The target was a DUF2147 domain-containing protein from Bacteroidota.

Target sequence: MKKVYLTLILLTITISNVVAQNTPSDKIVGLWMSQEKDGKIEIYKSNNKYFGKLIWGKTMYEADGVTSKKDDKNKDKNLRSRKLKDLIILTDFVYRDGVWDDGEIYDAYSGKTYSCTMKLTNGKLNIRGYIGISLLGRTAIWEKVK

Starting antibody Fv, with its heavy (H:) and light (L:) chains each numbered sequentially: VH: QVQLQESGPGLVKPSETLSLTCTVSGFSVSNGTLHWVRQAPGKGLEWLGVIFKKGYKAYNTPFTSRLTISVDTSKNQFSLKLSSVTAADTAVYYCARAIGFILEHWGQGTLVTVSS VL: EIVLTQSPDFQSVTPKEKVTITCRASQSIGKFLHWYQQKPDQSPKLLIKHASELQSGIPSRFSGSGSGTDFTLTINSLEAEDAATYYCQQNFSVINTFGQGTKLEIK

Here is the predicted structure of the unmutated complex.
């Protein structure tokens, strides 16, 4: 019984890993840490689009250090009670020509959503959006978490 | 294959509204970022504005009161309207699609002349 | 507004020579500067993105360099088909701008 379950798990993992590793668009799937070490995101694929959720942030918790802050700046009052932890902040990216494009980034600090694109350069993930009051381009660099 | 084609009247009278459409094939306008750029005869390129996914827009500062960019998903088209035109608005008008915020695909352009 | 100033406005050049075109930004724009070629009666064509990345399908005689405020487009061995007007463009701001253009003619 236990040997049979272990064998099936290893086979499933091996098949899945080979397929994922051979798809250039799937290179961004996984865990990423900001270069400043102040945020961690998980990028995943759903329905041939790419998404990212906030796993950890330096300022994500209330003063007690354990209670996640809430999405209280959201324009939709029905969403304001949701936690920042595991919040989907990167949405609807489509891979084309070496770029994960036409996506959006949600900034929980402002409650605003901005146009966003992602690109891999030398194994580092560059996430760029027109963010803030001036709408100037901002690029955040992220490193793969092994 | 992505293709963009501008269309509209070639002649517009002063003080009237210039209206252009950009017909897109090879992708849905609901999934793309589109820019408008113009070029007066013998002059350089002038960026007009952008429309992003979900309808967010940005316009070049001199045009904020006169320019409207919109999308019609049912026709797979983008539109430009420029009100209160003068002879200074005579130009070739281009639509262009961005990839990673860079203008990679351009239409052929259409000349619009503003004259009495 | 971010102003891009190109130099020179016009240059007459001999085939096979090296050509350098400069673009200066009124403020730092990192590497968010791109180069386009426009031949007479044609749409602009992307050459270089992010200051130095050659666009797919563009001949290797084209190259770009620079960051911050000072950028350069280089054509290492000019060919007759390179007679065109060249524009730099920034997308550091959501409000894009183009340089005024540099026209190259073959002697």
């Amino acid at each position: 019984m236990k040997k049979v379950y272990l064998t099936l798990i290893l086979l499933t993992i091996t098949i899945s890993n080979v397929v994922a590793q051979n798809t250039p668009s799937d290179k961004i799937v996984g865990l990423w840490m900001s270069q400043e070490k102040d945020g961690k995101i998980e990028i995943y694929k759903s329905n041939n689009k790419y998404f990212g959720k906030l796993i950890w942030g330096k300022t994500m918790y209330e003063a007690d250090g354990v209670t996640s802050k809430k999405d209280d700046k959201n324009k939709d009052k029905n969403l304001r009670s949701r936690k920042l932890k595991d919040l989907i902040i990167l949405t609807d990216f489509v891979y084309r020509d070496g770029v994960w494009d036409d996506g959006e980034i949600y900034d929980a600090y402002s409650g605003k959503t901005y146009s966003c694109t992602m690109k891999l350069t030398n194994g580092k993930l560059n996430i760029r959006g027109y963010i803030g009051i001036s709408l100037l381009g901002r690029t955040a660099i992220w490193e793969k978490v092994k | 294959q992505v293709q963009l084609q501008e269309s509209g009247p070639g002649l517009v009278k002063p003080s009237e509204t210039l209206s252009l459409t950009c017909t897109v094939s090879g992708f849905s306008v609901s999934n793309g970022t589109l820019h408008w750029v113009r070029q007066a005869p013998g002059k350089g390129l002038e960026w007009l504005g952008v429309i992003f996914k979900k309808g967010y827009k940005a316009y070049n500062t001199p045009f904020t009161s006169r320019l409207t960019i919109s999308v019609d998903t049912s026709k797979n088209q983008f539109s430009l309207k420029l009100s209160s035109v003068t002879a200074a608005d005579t130009a070739v008008y281009y639509c262009a699609r961005a990839i990673g915020f860079i203008l990679e695909h351009w239409g052929q352009g259409t000349l619009v002349t503003v004259s009495s | 507004e971010i102003v891009l100033t190109q130099s020179p406005d016009f240059q007459s050049v001999t085939p096979k020579e090296k050509v350098t075109i400069t673009c200066r930004a009124s403020q730092s724009i990192g590497k968010f500067l791109h180069w386009y070629q426009q031949k007479p009666d044609q749409s602009p064509k992307l050459l270089i993105k992010h200051a130095s990345e050659l666009q797919s399908g563009i001949p290797s005689r084209f190259s770009g360099s620079g960051s911050g405020t000072d950028f350069t487009l280089t054509i290492n061995s000019l060919e007759a088909e390179d007679a065109a007007t060249y524009y730099c463009q920034q997308n550091f701001s959501v409000i894009n701008t183009f340089g005024q253009g540099t026209k190259l003619e073959i002697k």

All structures were predicted, and effects on binding were inferred from how their interfaces scored, not measured.

Step 1 changed H:Arg97 to Val and gave a large predicted loss. The arginine, in CDR-H3, had rested against target Arg96 despite their shared positive charge. Valine removed that repulsion, yet the antibody could no longer be placed reliably, suggesting that the long side chain helped with packing or loop shape.

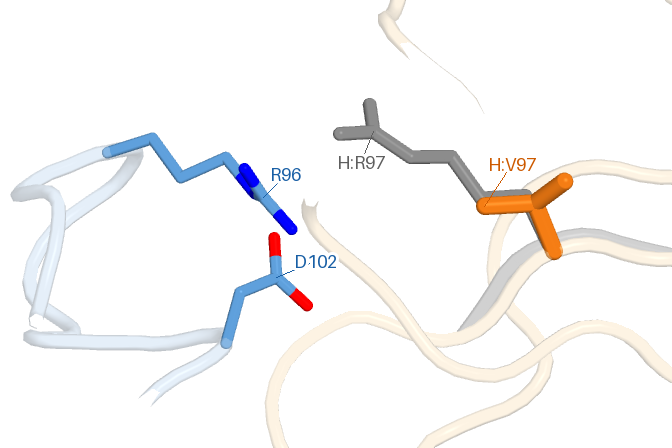
H:Arg97 to Val overlaid on the parent pose, with the old side chain gray, the new one orange, and target Arg96 and Asp102 blue. Only one of the repeated predictions is pictured each time, with dashes for its possible hydrogen bonds; the text follows the consensus of the predictions, so the two can differ.

Step 2 combined H:Asn31 to Lys, H:Ile99 to Asn and L:Asn91 to Trp, and was far inferior by the score. Both heavy-chain residues had grazed the target around Arg96, while the L:Asn91 backbone had hydrogen-bonded to target Arg128 and Tyr130. Tryptophan may have crowded that spot, but the complex was too uncertain to show a cause.

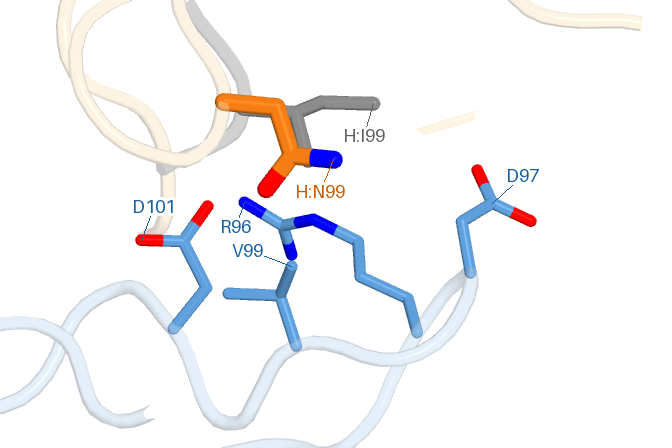
H:Ile99 to Asn overlaid on the parent pose, beside target Arg96, Asp97, Val99 and Asp101.

Step 3 took H:Phe52 to Tyr, H:Gly100 to Thr and L:Asn91 to Val, for a large predicted loss. H:Phe52 had lain against target Ser115 and Tyr130, and the other two had made backbone hydrogen bonds, the glycine to target Asp101. No dependable arrangement emerged. Branched threonine may not have fitted where glycine did, though it was not tested alone.

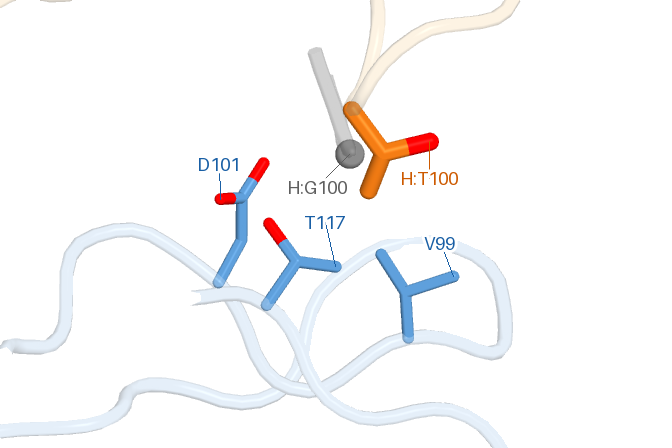
H:Gly100 to Thr, with target Val99, Asp101 and Thr117.

Step 4, H:Phe101 to Tyr, was far inferior by the score. This CDR-H3 ring had covered target Ser115, Cys116, Thr117, Arg128 and Tyr130. The added hydroxyl hydrogen-bonded to target Ser115 and Cys116, but L:Phe92 lost its packing against target Leu136. The local contacts did not explain so large a drop, and the starting design remained the parent sequence.

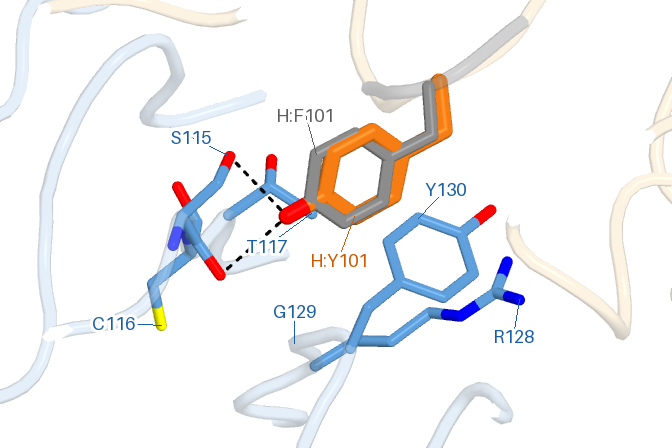
H:Phe101 to Tyr among target Ser115, Cys116, Thr117, Arg128, Gly129 and Tyr130.

Step 5 introduced H:Tyr56 to Lys, L:Phe92 to Glu and L:Asn96 to Arg, and brought a predicted gain. In CDR-L3, L:Glu92 traded packing on target Leu136 for a salt bridge to target Arg128, keeping the backbone bond to target Gly137. H:Lys56 exchanged contact with target Leu135 for a hydrogen bond to the target Thr113 backbone. L:Arg96 settled against target Tyr130 as H:Phe52 lost that contact. Charge pairing plausibly helped, and all three mutations entered the parent sequence.

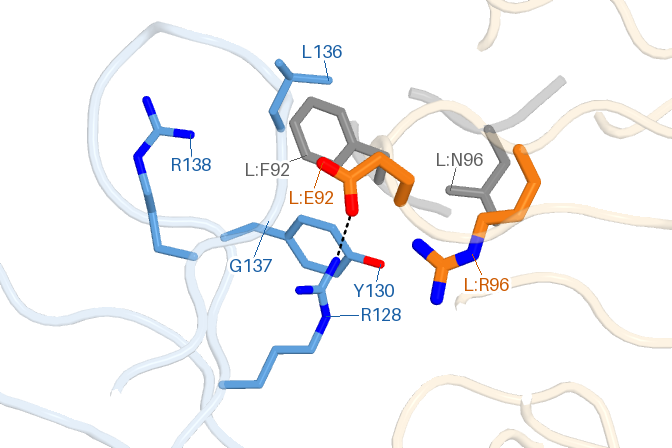
L:Phe92 to Glu and L:Asn96 to Arg, with target Arg128, Tyr130, Leu136 and Gly137.

Step 6 repeated H:Phe101 to Tyr in the new parent sequence, where it was superior by the score and was kept. The hydroxyl bonded to the target's Ser115 side chain and its Ser115 and Cys116 backbone, while the ring stayed packed from target Arg128 to Tyr130. The same hydrogen bonds had formed in step 4, so their value apparently depended on the step 5 mutations.

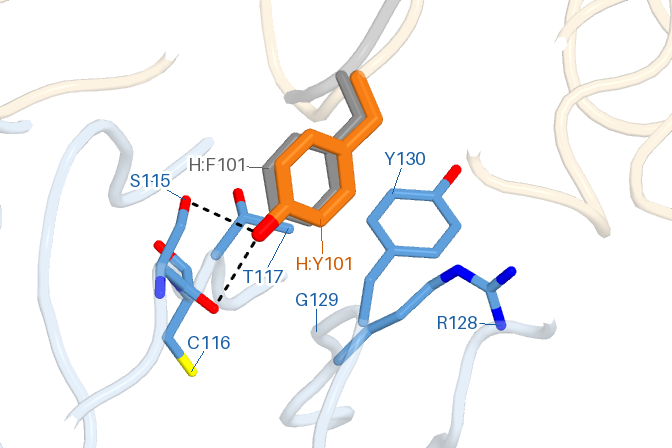
H:Phe101 to Tyr against target Ser115 to Thr117 and Arg128 to Tyr130.

Step 7 changed H:Arg97 to Trp, L:Gln27 to Phe and L:Val94 to Ile. The predicted loss was large, with no trustworthy placement. L:Val94 had nestled against target Tyr130 and Leu135, pairing backbones with the latter, whereas L:Gln27 had only brushed target Leu136. Given step 1, losing H:Arg97 might have been enough.

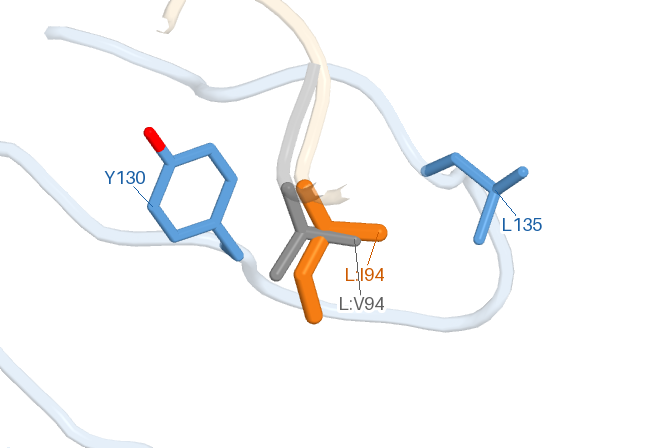
L:Val94 to Ile overlaid on the parent pose, with target Tyr130 and Leu135.

Step 8, comprising H:Phe52 to Asn, H:His105 to Thr and L:Ser93 to Asp, was far inferior by the score and left the complex uncertain. Only the phenylalanine had made substantial contact, with target Ser115 and Tyr130 in this model of the parent. Loss of its ring was a plausible but unisolated cause.

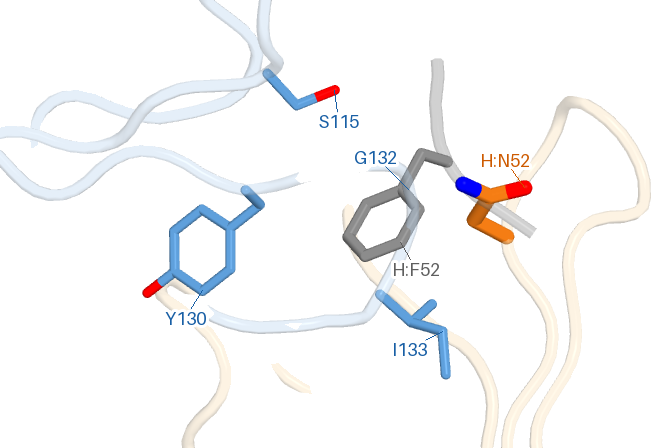
H:Phe52 to Asn, with target Ser115, Tyr130, Gly132 and Ile133.

Step 9 returned H:Lys56 to Tyr, H:Tyr101 to Phe and L:Glu92 to Phe, at a predicted loss. The hydroxyl's hydrogen bonds and the salt bridge to target Arg128 disappeared, as did heavy-chain contacts with target Arg96 and Val99. L:Phe92 regained target Leu136 and bonded to target Arg128 through its backbone, which apparently did not compensate.

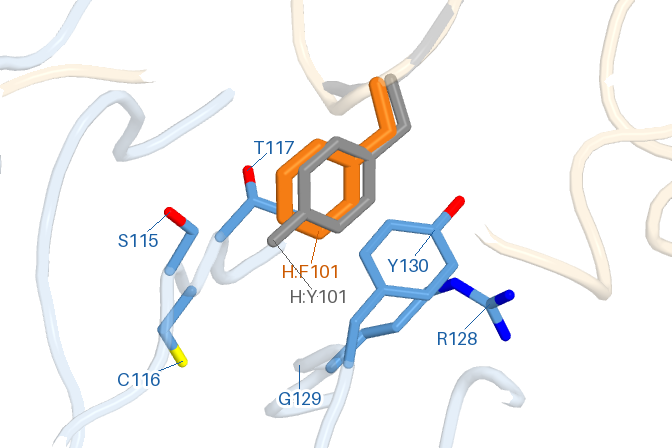
H:Tyr101 to Phe, with target Ser115, Cys116, Thr117, Arg128 and Tyr130.

Step 10 made H:Phe52 to Leu, H:Lys53 to Arg and L:Arg96 to Asn, and proved far inferior by the score. Leucine scarcely reached target Ser115 and no longer met target Tyr130. H:Arg53 gained a salt bridge to target Asp92 but lay near the positive target Lys49, and L:Asn96 hydrogen-bonded to target Tyr130. H:Tyr101 lost its hold on the target's Ser115 side chain and Gly129, so a loosened center may have outweighed the new polar contacts.

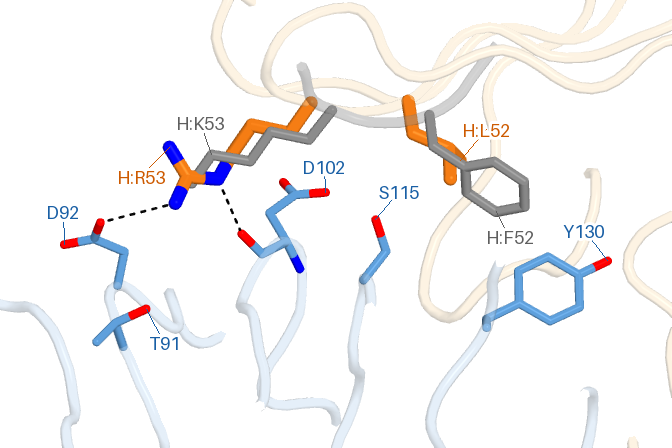
H:Lys53 to Arg and H:Phe52 to Leu, with target Asp92, Asp102, Ser115 and Tyr130.

In step 11, H:Tyr101 to Phe, L:Phe32 to Glu and L:Glu92 to Leu produced a predicted loss. The salt bridge to target Arg128 moved from L:Glu92 to L:Glu32, the hydroxyl's bonds vanished, and H:Ile99 came away from target Val99. Either the relocated charge or the missing hydroxyl could have been responsible.

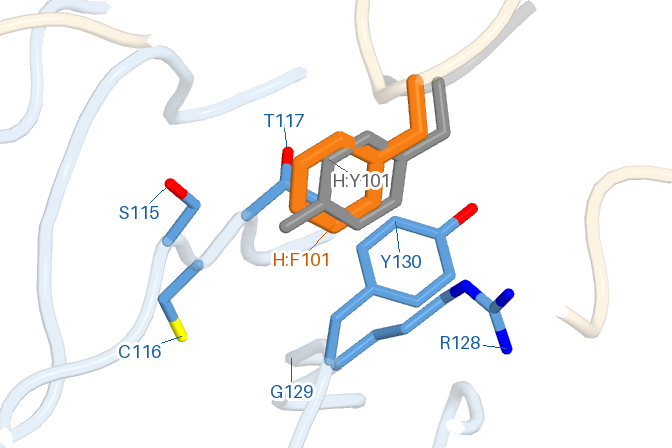
H:Tyr101 to Phe beside target Ser115 to Thr117 and Arg128 to Tyr130.

Step 12 changed H:Gly32 to Ser, for a large predicted loss and no reliable complex. This CDR-H1 glycine had merely skimmed target Asp102, so its contacts did not explain the result.

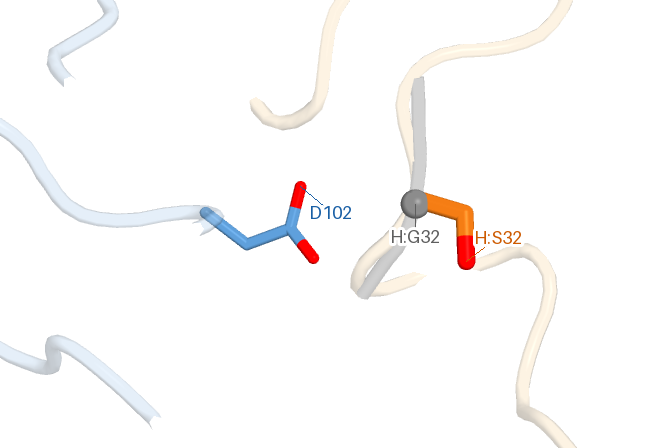
H:Gly32 to Ser overlaid on the parent pose, near target Asp102.

Step 13 joined H:Asn31 to Lys, H:Ala98 to Tyr and H:Tyr101 to Met. The variant was far inferior by the score, and its position on the target was unresolved. Methionine lacked both the ring and the hydroxyl that had engaged the target around Cys116. The other mutations might have disturbed the H:Asn31 backbone bond to target Arg96 or added too much bulk near target Asp101.

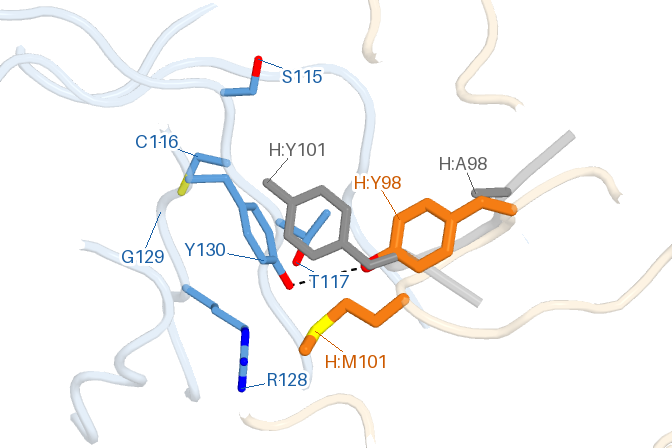
H:Tyr101 to Met and H:Ala98 to Tyr, with target Ser115, Cys116, Arg128 and Tyr130.

Step 14, L:Glu92 to Ser, caused a large predicted loss, with no convincing placement. Short, neutral serine could not replace the salt bridge to target Arg128. Phenylalanine and leucine had allowed a defined complex in other backgrounds, so serine may have failed by offering neither charge nor bulk. The parent sequence was still that of step 6.

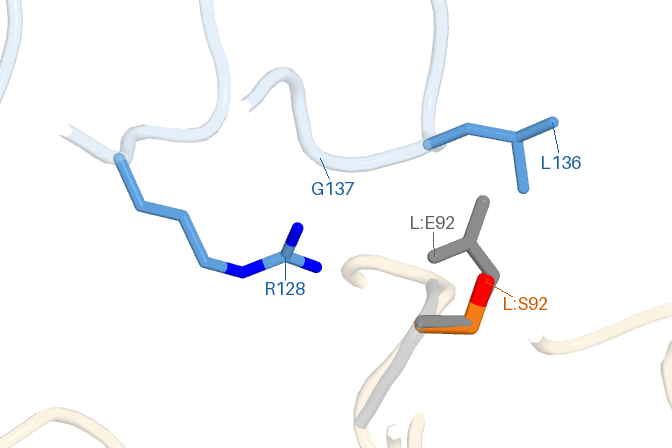
L:Glu92 to Ser overlaid on the parent pose, with target Arg128, Leu136 and Gly137.

Step 15 combined H:Gly32 to Asn, H:Lys54 to Arg and L:Phe32 to Tyr. It was superior by the score, and all three were kept. In CDR-H2, H:Arg54 retained the salt bridge to target Glu104 and added one to target Asp92. L:Tyr32 stayed against target Arg128 while hydrogen-bonding to it and to target Thr139. H:Asn32 made only glancing contact, and H:Arg97 stopped packing against target Arg96. The added polar bonds were the likeliest source of the gain, though no mutation was isolated.

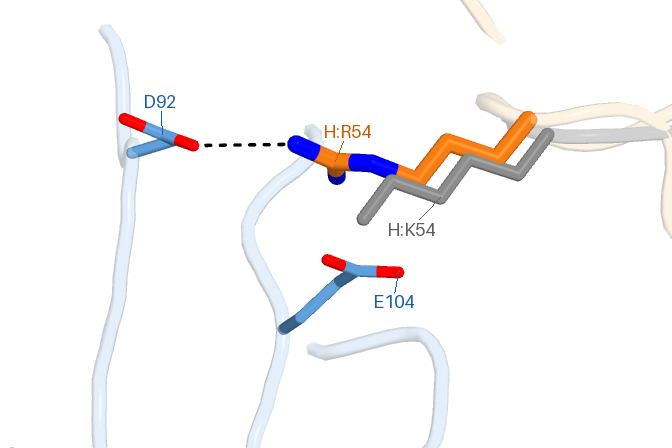
H:Lys54 to Arg, with target Asp92 and Glu104.

The step 15 design was the best overall, far superior to the start by the score. It carried H:Asn32, H:Arg54, H:Lys56, H:Tyr101, L:Tyr32, L:Glu92 and L:Arg96.

Final sequence: VH: QVQLQESGPGLVKPSETLSLTCTVSGFSVSNNTLHWVRQAPGKGLEWLGVIFKRGKKAYNTPFTSRLTISVDTSKNQFSLKLSSVTAADTAVYYCARAIGYILEHWGQGTLVTVSS VL: EIVLTQSPDFQSVTPKEKVTITCRASQSIGKYLHWYQQKPDQSPKLLIKHASELQSGIPSRFSGSGSGTDFTLTINSLEAEDAATYYCQQNESVIRTFGQGTKLEIK

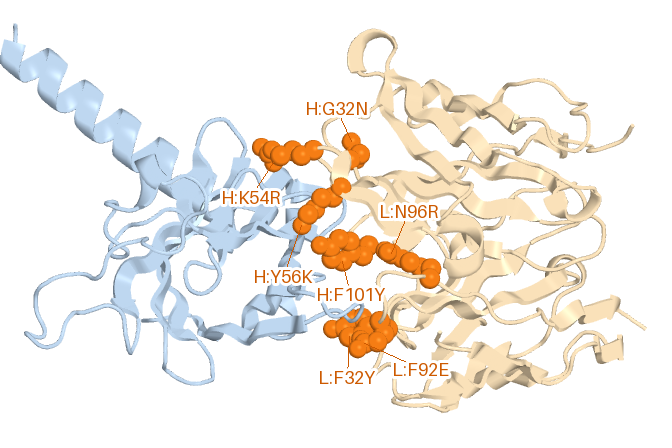
The final complex, with the target pale blue, the binder pale orange and side chains differing from the start as orange spheres.

The predictions favored an aromatic ring at H:101, lying across target Ser115 to Thr117 and Arg128 to Tyr130. Tyrosine was preferred there, but only once H:Lys56, L:Glu92 and L:Arg96 were present. Around that center they favored complementary side chains: glutamate at L:92 and tyrosine at L:32 for target Arg128, and arginine at H:54 for target Asp92 and Glu104, although the latter two were only tested as part of a group. The best design also kept H:Phe52 against target Ser115, L:Val94 against target Tyr130 and Leu135, L:Glu53 paired with target Lys119, and the backbone bonds of H:Gly100 and L:Asn91.

The predictions disfavored valine at H:97, even though it removed a like-charge pair, and serine at L:92 or H:32. Asparagine at H:32 appeared in the best design, so glycine itself was not required. Every combination that replaced H:Phe52, H:Gly100 or L:Asn91 brought a large predicted loss, as did gaining polar contacts at the rim while loosening the aromatic center.